The target is a response regulator from an Anaerolineae bacterium.

Target sequence: MSPHVPKLNKLIKVSFELGEKSMQQRRVLIVDDTTPVRVLLQHTFKELMPNYHAVVSPNGAKALDELQQQSFDLILTDYDMPDMDGLELAKKVRQILPDARIVLMSCNDFRQFCDDVEKMKIDGYLKKPFNVTQLLKSVEHAMGNHGDFSSSRLKPGLVKAN

Starting minibinder sequence: QEEQDELIEEVISEFAALSDDPEEAEKYRKKLERLLKLPPGIRKFVQHLQMFINYIEFFREGPSEERQERLKELAERYLEEILKDYEEEAKQ

This is the structural model for those sequences.
Amino acid sequence: MSPHVPKLNKLIKVSFELGEKSMQQRRVLIVDDTTPVRVLLQHTFKELMPNYHAVVSPNGAKALDELQQQSFDLILTDYDMPDMDGLELAKKVRQILPDARIVLMSCNDFRQFCDDVEKMKIDGYLKKPFNVTQLLKSVEHAMGNHGDFSSSRLKPGLVKAN
Amino acid sequence: QEEQDELIEEVISEFAALSDDPEEAEKYRKKLERLLKLPPGIRKFVQHLQMFINYIEFFREGPSEERQERLKELAERYLEEILKDYEEEAKQ
Repeated sequence: MSPHVPKLNKLIKVSFELGEKSMQQRRVLIVDDTTPVRVLLQHTFKELMPNYHAVVSPNGAKALDELQQQSFDLILTDYDMPDMDGLELAKKVRQILPDARIVLMSCNDFRQFCDDVEKMKIDGYLKKPFNVTQLLKSVEHAMGNHGDFSSSRLKPGLVKAN
Repeated sequence: QEEQDELIEEVISEFAALSDDPEEAEKYRKKLERLLKLPPGIRKFVQHLQMFINYIEFFREGPSEERQERLKELAERYLEEILKDYEEEAKQ
């Protein structure tokens, strides 16, 4: 140990205090009508994106219930759901949480949704089956480099600089 | 049909690779054999199997023994949920 360790002890204390403050995590709502997909995605966020708190929902109706109870920074939703599809849910999210980022998941080619994605300002698209790298890149892209990305959903001038 | 069975066999192989214990590997194999009885053409199931394989491949390559144990626990939970969903769907 070349350097003196008083700095290390302080770093340990600061790291612990920052951990408590980082309990203000980003929040993601994962909406998919199949339990295995929800389990897999929730685990991926826990393992690789621990700054996100992941809430899961089995359908659009229960997703809307969650949106009434808490706020989310990211909505990751399946398109192919029986009662309320992912685009219909996205429309409702835009009314409730206009700043939330939305990533759509579907087995279909994104070209089928190209016009709807642009019109609804969907922030990302994941074609199933996808891998973990594709998921991470889609989330990173949708959130921008750590958050304040889309000036089109914020007042001009609010996102200028730090 | 054949794509489905090939993916299930790949899942079996991936689980065998996670375990050093032959008894444990055999327990996974028995659970997984129930998947081979699934009717062909369940499109979402095939996609979910592929996503699961992709997940295992990503996490197996890198991490510590601790992370490998968590991967194994997740893999077991994931398969239990798939079997549960399949059995519910088959009742319809």

All structures here, and all verdicts on whether binding rises, falls or holds, are computed rather than measured.

How does Tyr78Met + Glu81Lys alter the way the binder recognises the target? Predicted recognition worsens. In the starting design, Tyr78 on binder helix 4 rests against the target's Pro36 and Leu40, and nearby Glu81 against the target's Thr35 and Pro36. Losing a ring or reversing a charge could each disturb this patch, but the variant cannot be placed reliably on the target. The starting design remains the current lead.

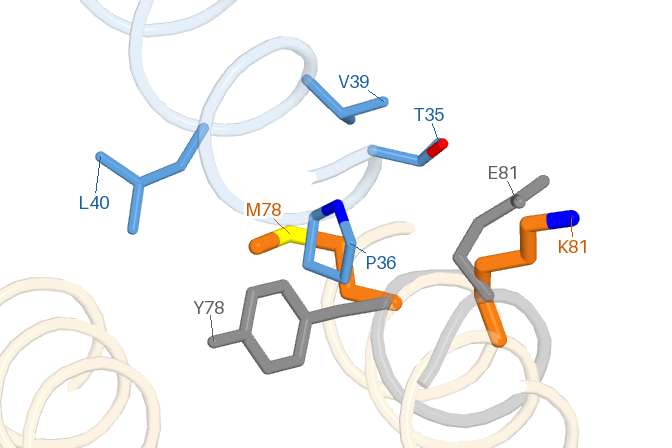
Tyr78Met + Glu81Lys beside target Thr35, Pro36, Val39 and Leu40, with old side chains gray, new ones orange and target residues blue. The close-ups each come from a single predicted structure, whose polar contacts are dashed; the description keeps to bonds found in a majority of the models.

What is the expected binding outcome of His48Gly + Leu74Ile + Tyr78Asp? Probably much diminished binding. In the current lead, His48 on helix 3 touches target Thr34 and Val37, Leu74 on helix 4 touches target His43, and Tyr78 covers target Pro36 and Leu40. No trustworthy binding mode emerges. Glycine and aspartate remove two rings and both suit helices poorly, so packing and helix stability may suffer together.

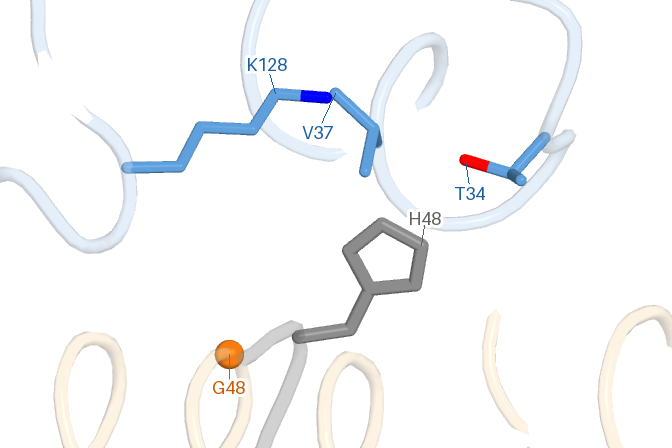
His48Gly near target Thr34, Val37 and Lys128, with the variant overlaid on the earlier pose.

If we swap in Phe58Gln + Leu74Tyr, does the binder hold onto the target any differently? Yes, it is predicted to lose much of its hold. Phe58 on helix 3 lies against target Leu48 and Val132, a greasy surface that polar glutamine would be expected to suit less well. Tyrosine also adds bulk beside target His43. With the variant's placement uncertain, neither substitution can be singled out.

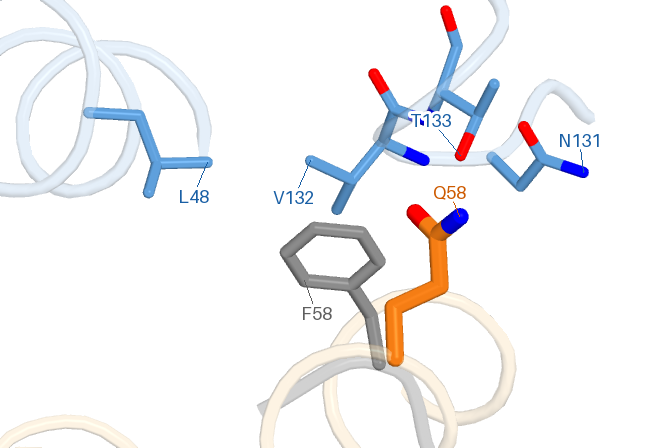
Phe58Gln near target Leu48, Asn131, Val132 and Thr133, with the variant superposed on the earlier pose.

Does Phe58Asp strengthen or weaken the complex? It weakens it in the model. Aspartate touches target Asn131 and Val132 and hydrogen-bonds to the backbone of Val132, but no longer reaches target Leu48. One new hydrogen bond apparently cannot repay the loss of a large hydrophobic ring.

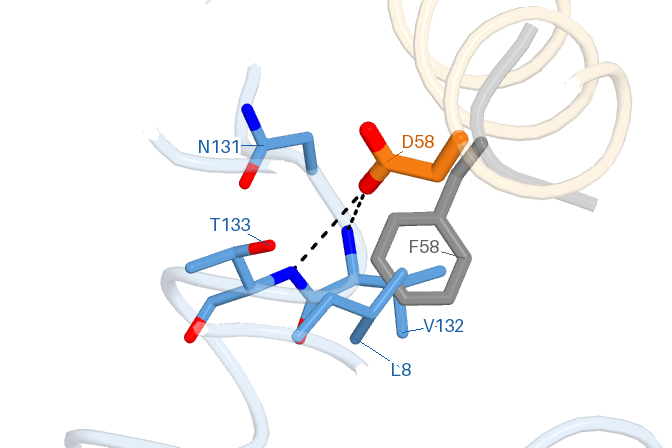
Phe58Asp with target Asn131, Val132 and Thr133, the old binder overlaid on the new pose.

Could you tell me whether Met51Leu + Phe59His + Leu74Phe improves affinity? No, predicted affinity drops sharply. On helix 3, Met51 fits among target Leu40, Lys128, Pro129 and Phe130, and Phe59 meets target Glu47 and Leu48, while Leu74 on helix 4 touches target His43. Leucine is less adaptable than methionine and histidine more polar than phenylalanine, but without a dependable structure the cause stays open. The starting design still leads.

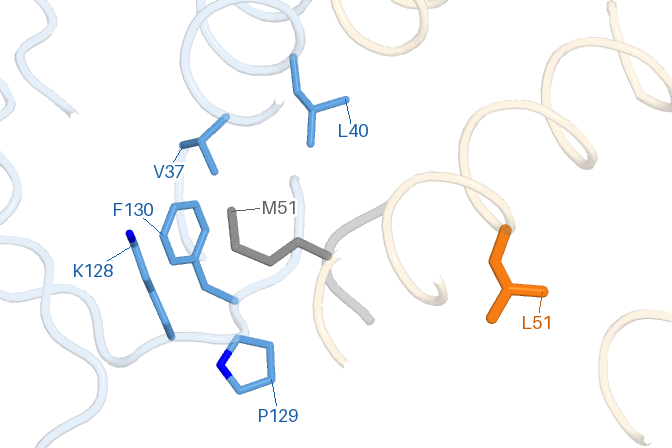
Met51Leu near target Val37, Leu40, Lys128, Pro129 and Phe130, with the variant placed on the earlier pose.

How does Phe58Tyr + Asp85His alter recognition of the target? Recognition is predicted to improve, and this variant becomes the current lead. Tyr58 keeps an aromatic ring against target Leu48 and Val132. On helix 4, Asp85 only grazes target Thr34, Thr35 and Pro36, and histidine makes no lasting contact. The contacts do not explain the gain or show which substitution supplies it.

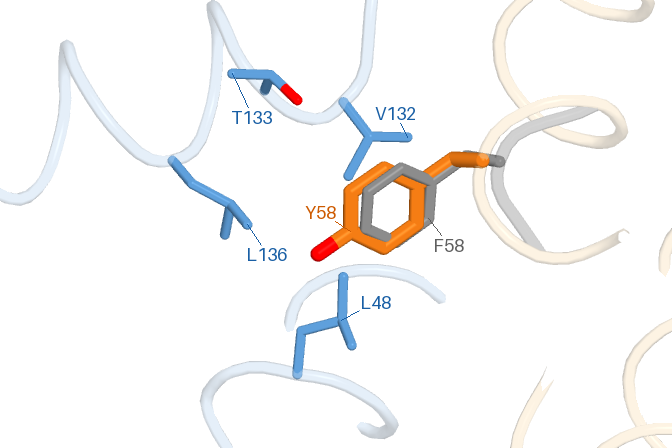
Phe58Tyr beside target Leu48, Val132, Thr133 and Leu136.

What is the expected binding outcome of Leu74Phe alone? Probably improved binding. Leucine reaches only target His43, whereas phenylalanine also lies against Val39 and Leu40 on the same target helix, plausibly burying more hydrophobic surface. Phe74 joins the current lead. Its benefit here suggests that the earlier loss with Met51Leu + Phe59His + Leu74Phe comes from the other two substitutions.

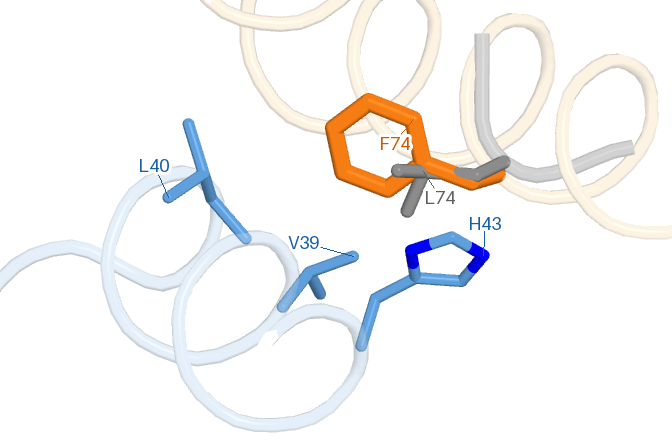
Leu74Phe beside target Val39, Leu40 and His43.

If we swap in Phe74Ile, does the binder hold on any differently? Yes, its modelled hold loosens. Isoleucine retains target His43 but gives up Val39 and Leu40, probably for lack of reach. Binder Tyr55 on helix 3 also loses its packing and hydrogen bonds with target Thr44. Extra contact between binder Arg70 and target Glu47 does not compensate, so Phe74 stays.

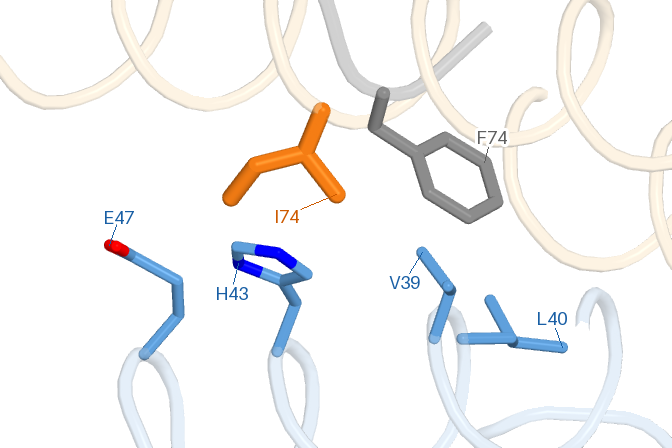
Phe74Ile beside target Val39, Leu40, His43 and Glu47.

Does Gln50Asp strengthen or weaken the complex? It is predicted to weaken it greatly. Both side chains touch target Pro129 from helix 3, but other contacts disappear: the salt bridge from binder Lys44 to target Asp33, and the hydrogen bond from binder Asn54 to the backbone of target Phe130. A short, charged side chain may unsettle the fit along this target loop.

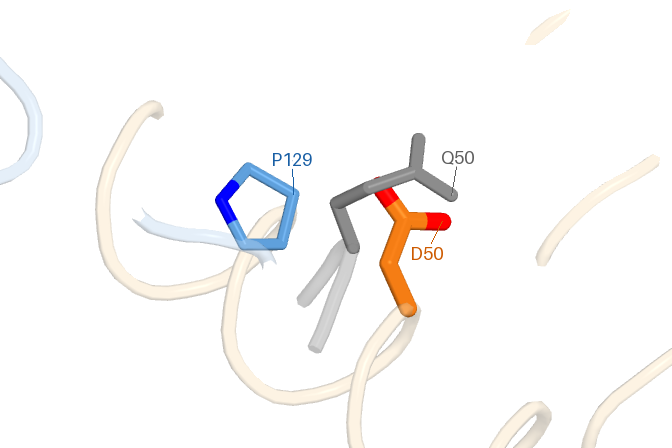
Gln50Asp beside target Pro129.

Would Arg67Asp + Phe74Trp improve affinity? No, computed affinity falls steeply. Arg67 on helix 4 forms a salt bridge with target Glu47, which the like-charged aspartate cannot do. Tryptophan touches and hydrogen-bonds to target His43 but leaves Val39 and Leu40. The binder shifts, losing the hydrogen bonds from its Tyr55 to target Thr44 and the contact of its Arg77 with target Val39. Charge reversal, excess bulk or both could be responsible.

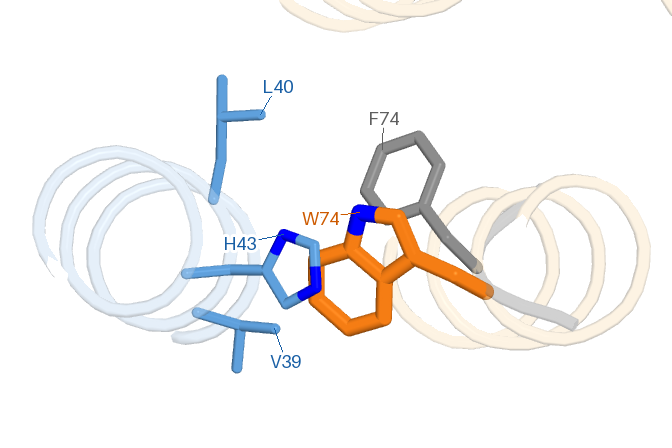
Phe74Trp with target Val39, Leu40 and His43, the old binder superposed on the new pose.

How does His48Asp + Met51Trp alter recognition of the target? Modelled recognition worsens. His48 rests on target Thr34 and Val37, while aspartate merely brushes Pro36 and Val37. Tryptophan keeps methionine's target partners, Leu40, Pro129 and Phe130, and adds Val37 and Lys128. Yet binder Gln50 leaves target Pro129, and binder Asn54 leaves target Phe130 and Asn131. The large ring may wedge its neighbours away, though the aspartate could also be at fault.

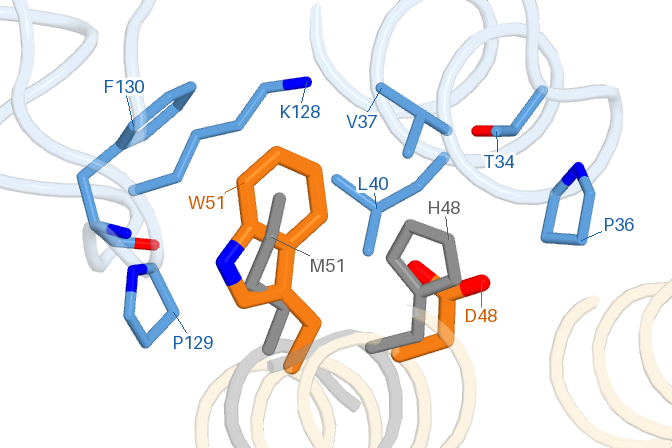
His48Asp + Met51Trp among target Thr34, Pro36, Val37, Leu40, Lys128, Pro129 and Phe130.

What is the expected binding outcome of Tyr55Lys + Phe74Val? Probably far weaker binding. Tyr55 lies against target Leu40, His43, Thr44 and Val132 and hydrogen-bonds to His43 and Thr44, while Phe74 covers target Val39, Leu40 and His43. No credible pose is found. Trading both rings for a charged chain and a small branched one likely strips the centre of the interface.

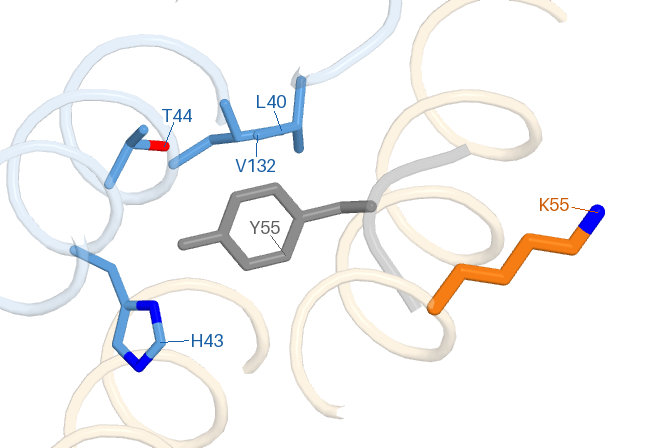
Tyr55Lys near target Leu40, His43, Thr44 and Val132, with the variant overlaid on the earlier pose.

If we swap in Arg77Gln, does the binder hold on any differently? Yes, it is expected to hold less well. Arginine's long side chain extends from helix 4 onto target Val39, which the shorter glutamine hardly reaches. Binder His85 gains contact with target Pro36, but binder Tyr55 loses its hydrogen bonds to target Thr44, and binder Arg67 its salt bridge to target Glu47. Arg77 may help seat the wider interface.

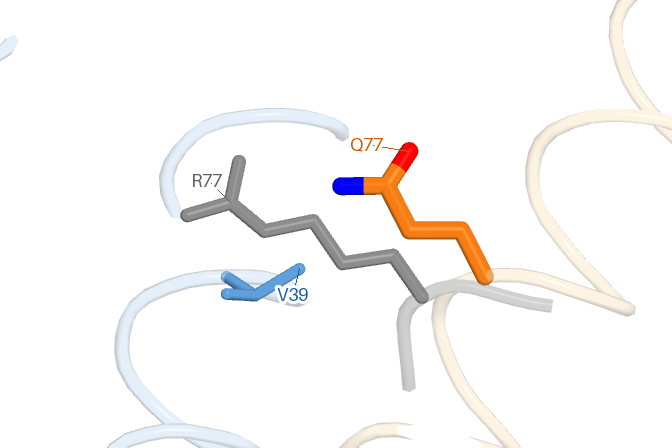
Arg77Gln beside target Val39.

Does Tyr55Phe + Phe74Met strengthen or weaken the complex? It is predicted to do neither, and the current lead stands. Without the hydroxyl, Phe55 forgoes tyrosine's hydrogen bonds and leaves target His43, but keeps Leu40, Thr44 and Val132 and adds Leu41, Phe130, Asn131 and Leu135. Met74 still covers target Val39, Leu40 and His43. Wider packing seems to offset the lost bonds, at least in this pairing.

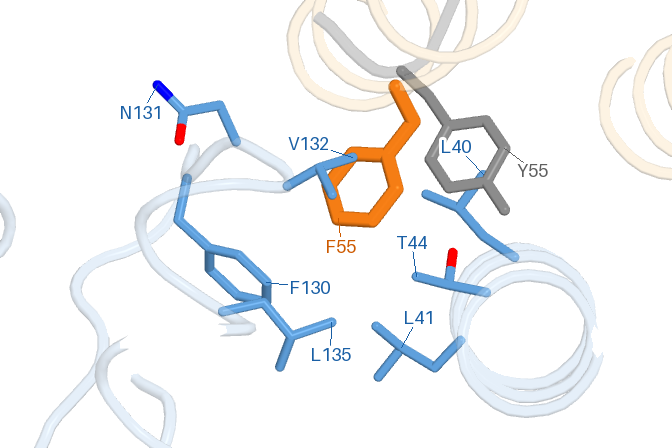
Tyr55Phe among target Leu40, Leu41, Thr44, Phe130, Asn131, Val132 and Leu135.

Can you say whether Glu81Tyr improves affinity? No, predicted affinity drops a long way. Glutamate touches target Thr35 and Pro36, but tyrosine keeps only Thr35. Binder Tyr55 also loses its hydrogen bonds to target Thr44 and its contact with target Val132. A bulky ring at this edge may disturb how the binder sits.

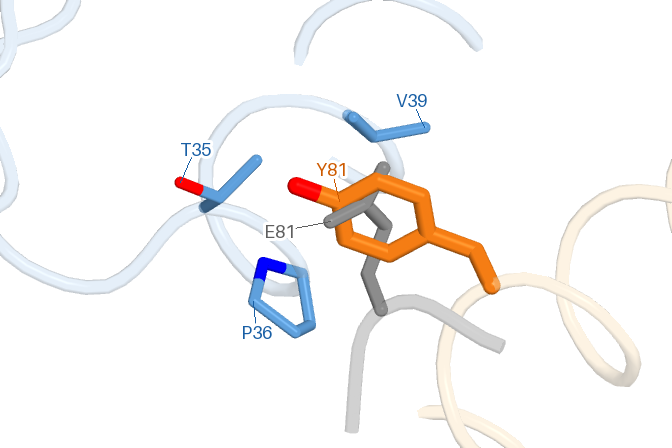
Glu81Tyr beside target Thr35, Pro36 and Val39.

How does Gln47Thr + His48Tyr + Glu61Pro alter recognition of the target? Predicted recognition improves, giving a new current lead. On helix 3, Gln47 only skims target Cys107, Lys128 and Pro129, whereas threonine settles against the last two. Tyr48 keeps histidine's contacts with target Thr34 and Val37 and adds a hydrogen bond to Thr34. Binder position 61, in a loop, has no stable target contact before or after, though proline may stiffen it. Binder Met51 gains target Lys128, while binder Lys44 loses its salt bridge to target Asp33. Any of the three substitutions may contribute.

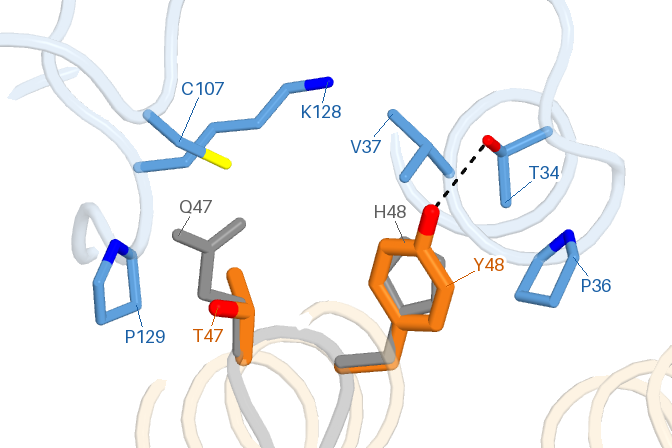
Gln47Thr + His48Tyr among target Thr34, Pro36, Val37, Cys107, Lys128 and Pro129.

This variant is the best overall, with a confidently modelled interface and far better predicted binding than the start. It carries Gln47Thr + His48Tyr + Phe58Tyr + Glu61Pro + Leu74Phe + Asp85His.

Final sequence: QEEQDELIEEVISEFAALSDDPEEAEKYRKKLERLLKLPPGIRKFVTYLQMFINYIEYFRPGPSEERQERLKEFAERYLEEILKHYEEEAKQ

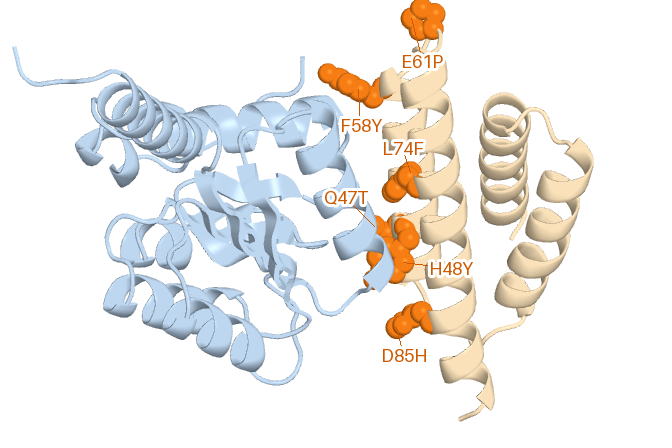
The final complex, with the target pale blue, the binder pale orange and side chains that differ from the start as orange spheres.

For this target, the predictions favor a hydrophobic centre built from binder helices 3 and 4. Binder positions 55 and 58 suit aromatic rings, facing target Leu40, Thr44, Leu48 and Val132, with Met51 and Phe59 retained alongside. Position 74 needs a side chain that spans target Val39, Leu40 and His43. Phenylalanine gives the only gain traced to a single substitution, and methionine is tolerated alongside Phe55.

Around that centre, the predictions favor keeping binder Gln50 and Asn54 against the target's Pro129–Asn131 loop, Arg67 and Arg70 paired with target Glu47, Arg77 on target Val39, and Tyr78 and Glu81 on target Pro36. Binder Thr47 and Tyr48 are supported only together with Pro61. They disfavor aspartate at binder positions 50 and 58, isoleucine at 74, glutamine at 77 and tyrosine at 81. With less certainty, since these come only in combinations, they also disfavor removing rings at 48, 55 or 78, reversing the charge at 67, and placing tryptophan at 51 or 74.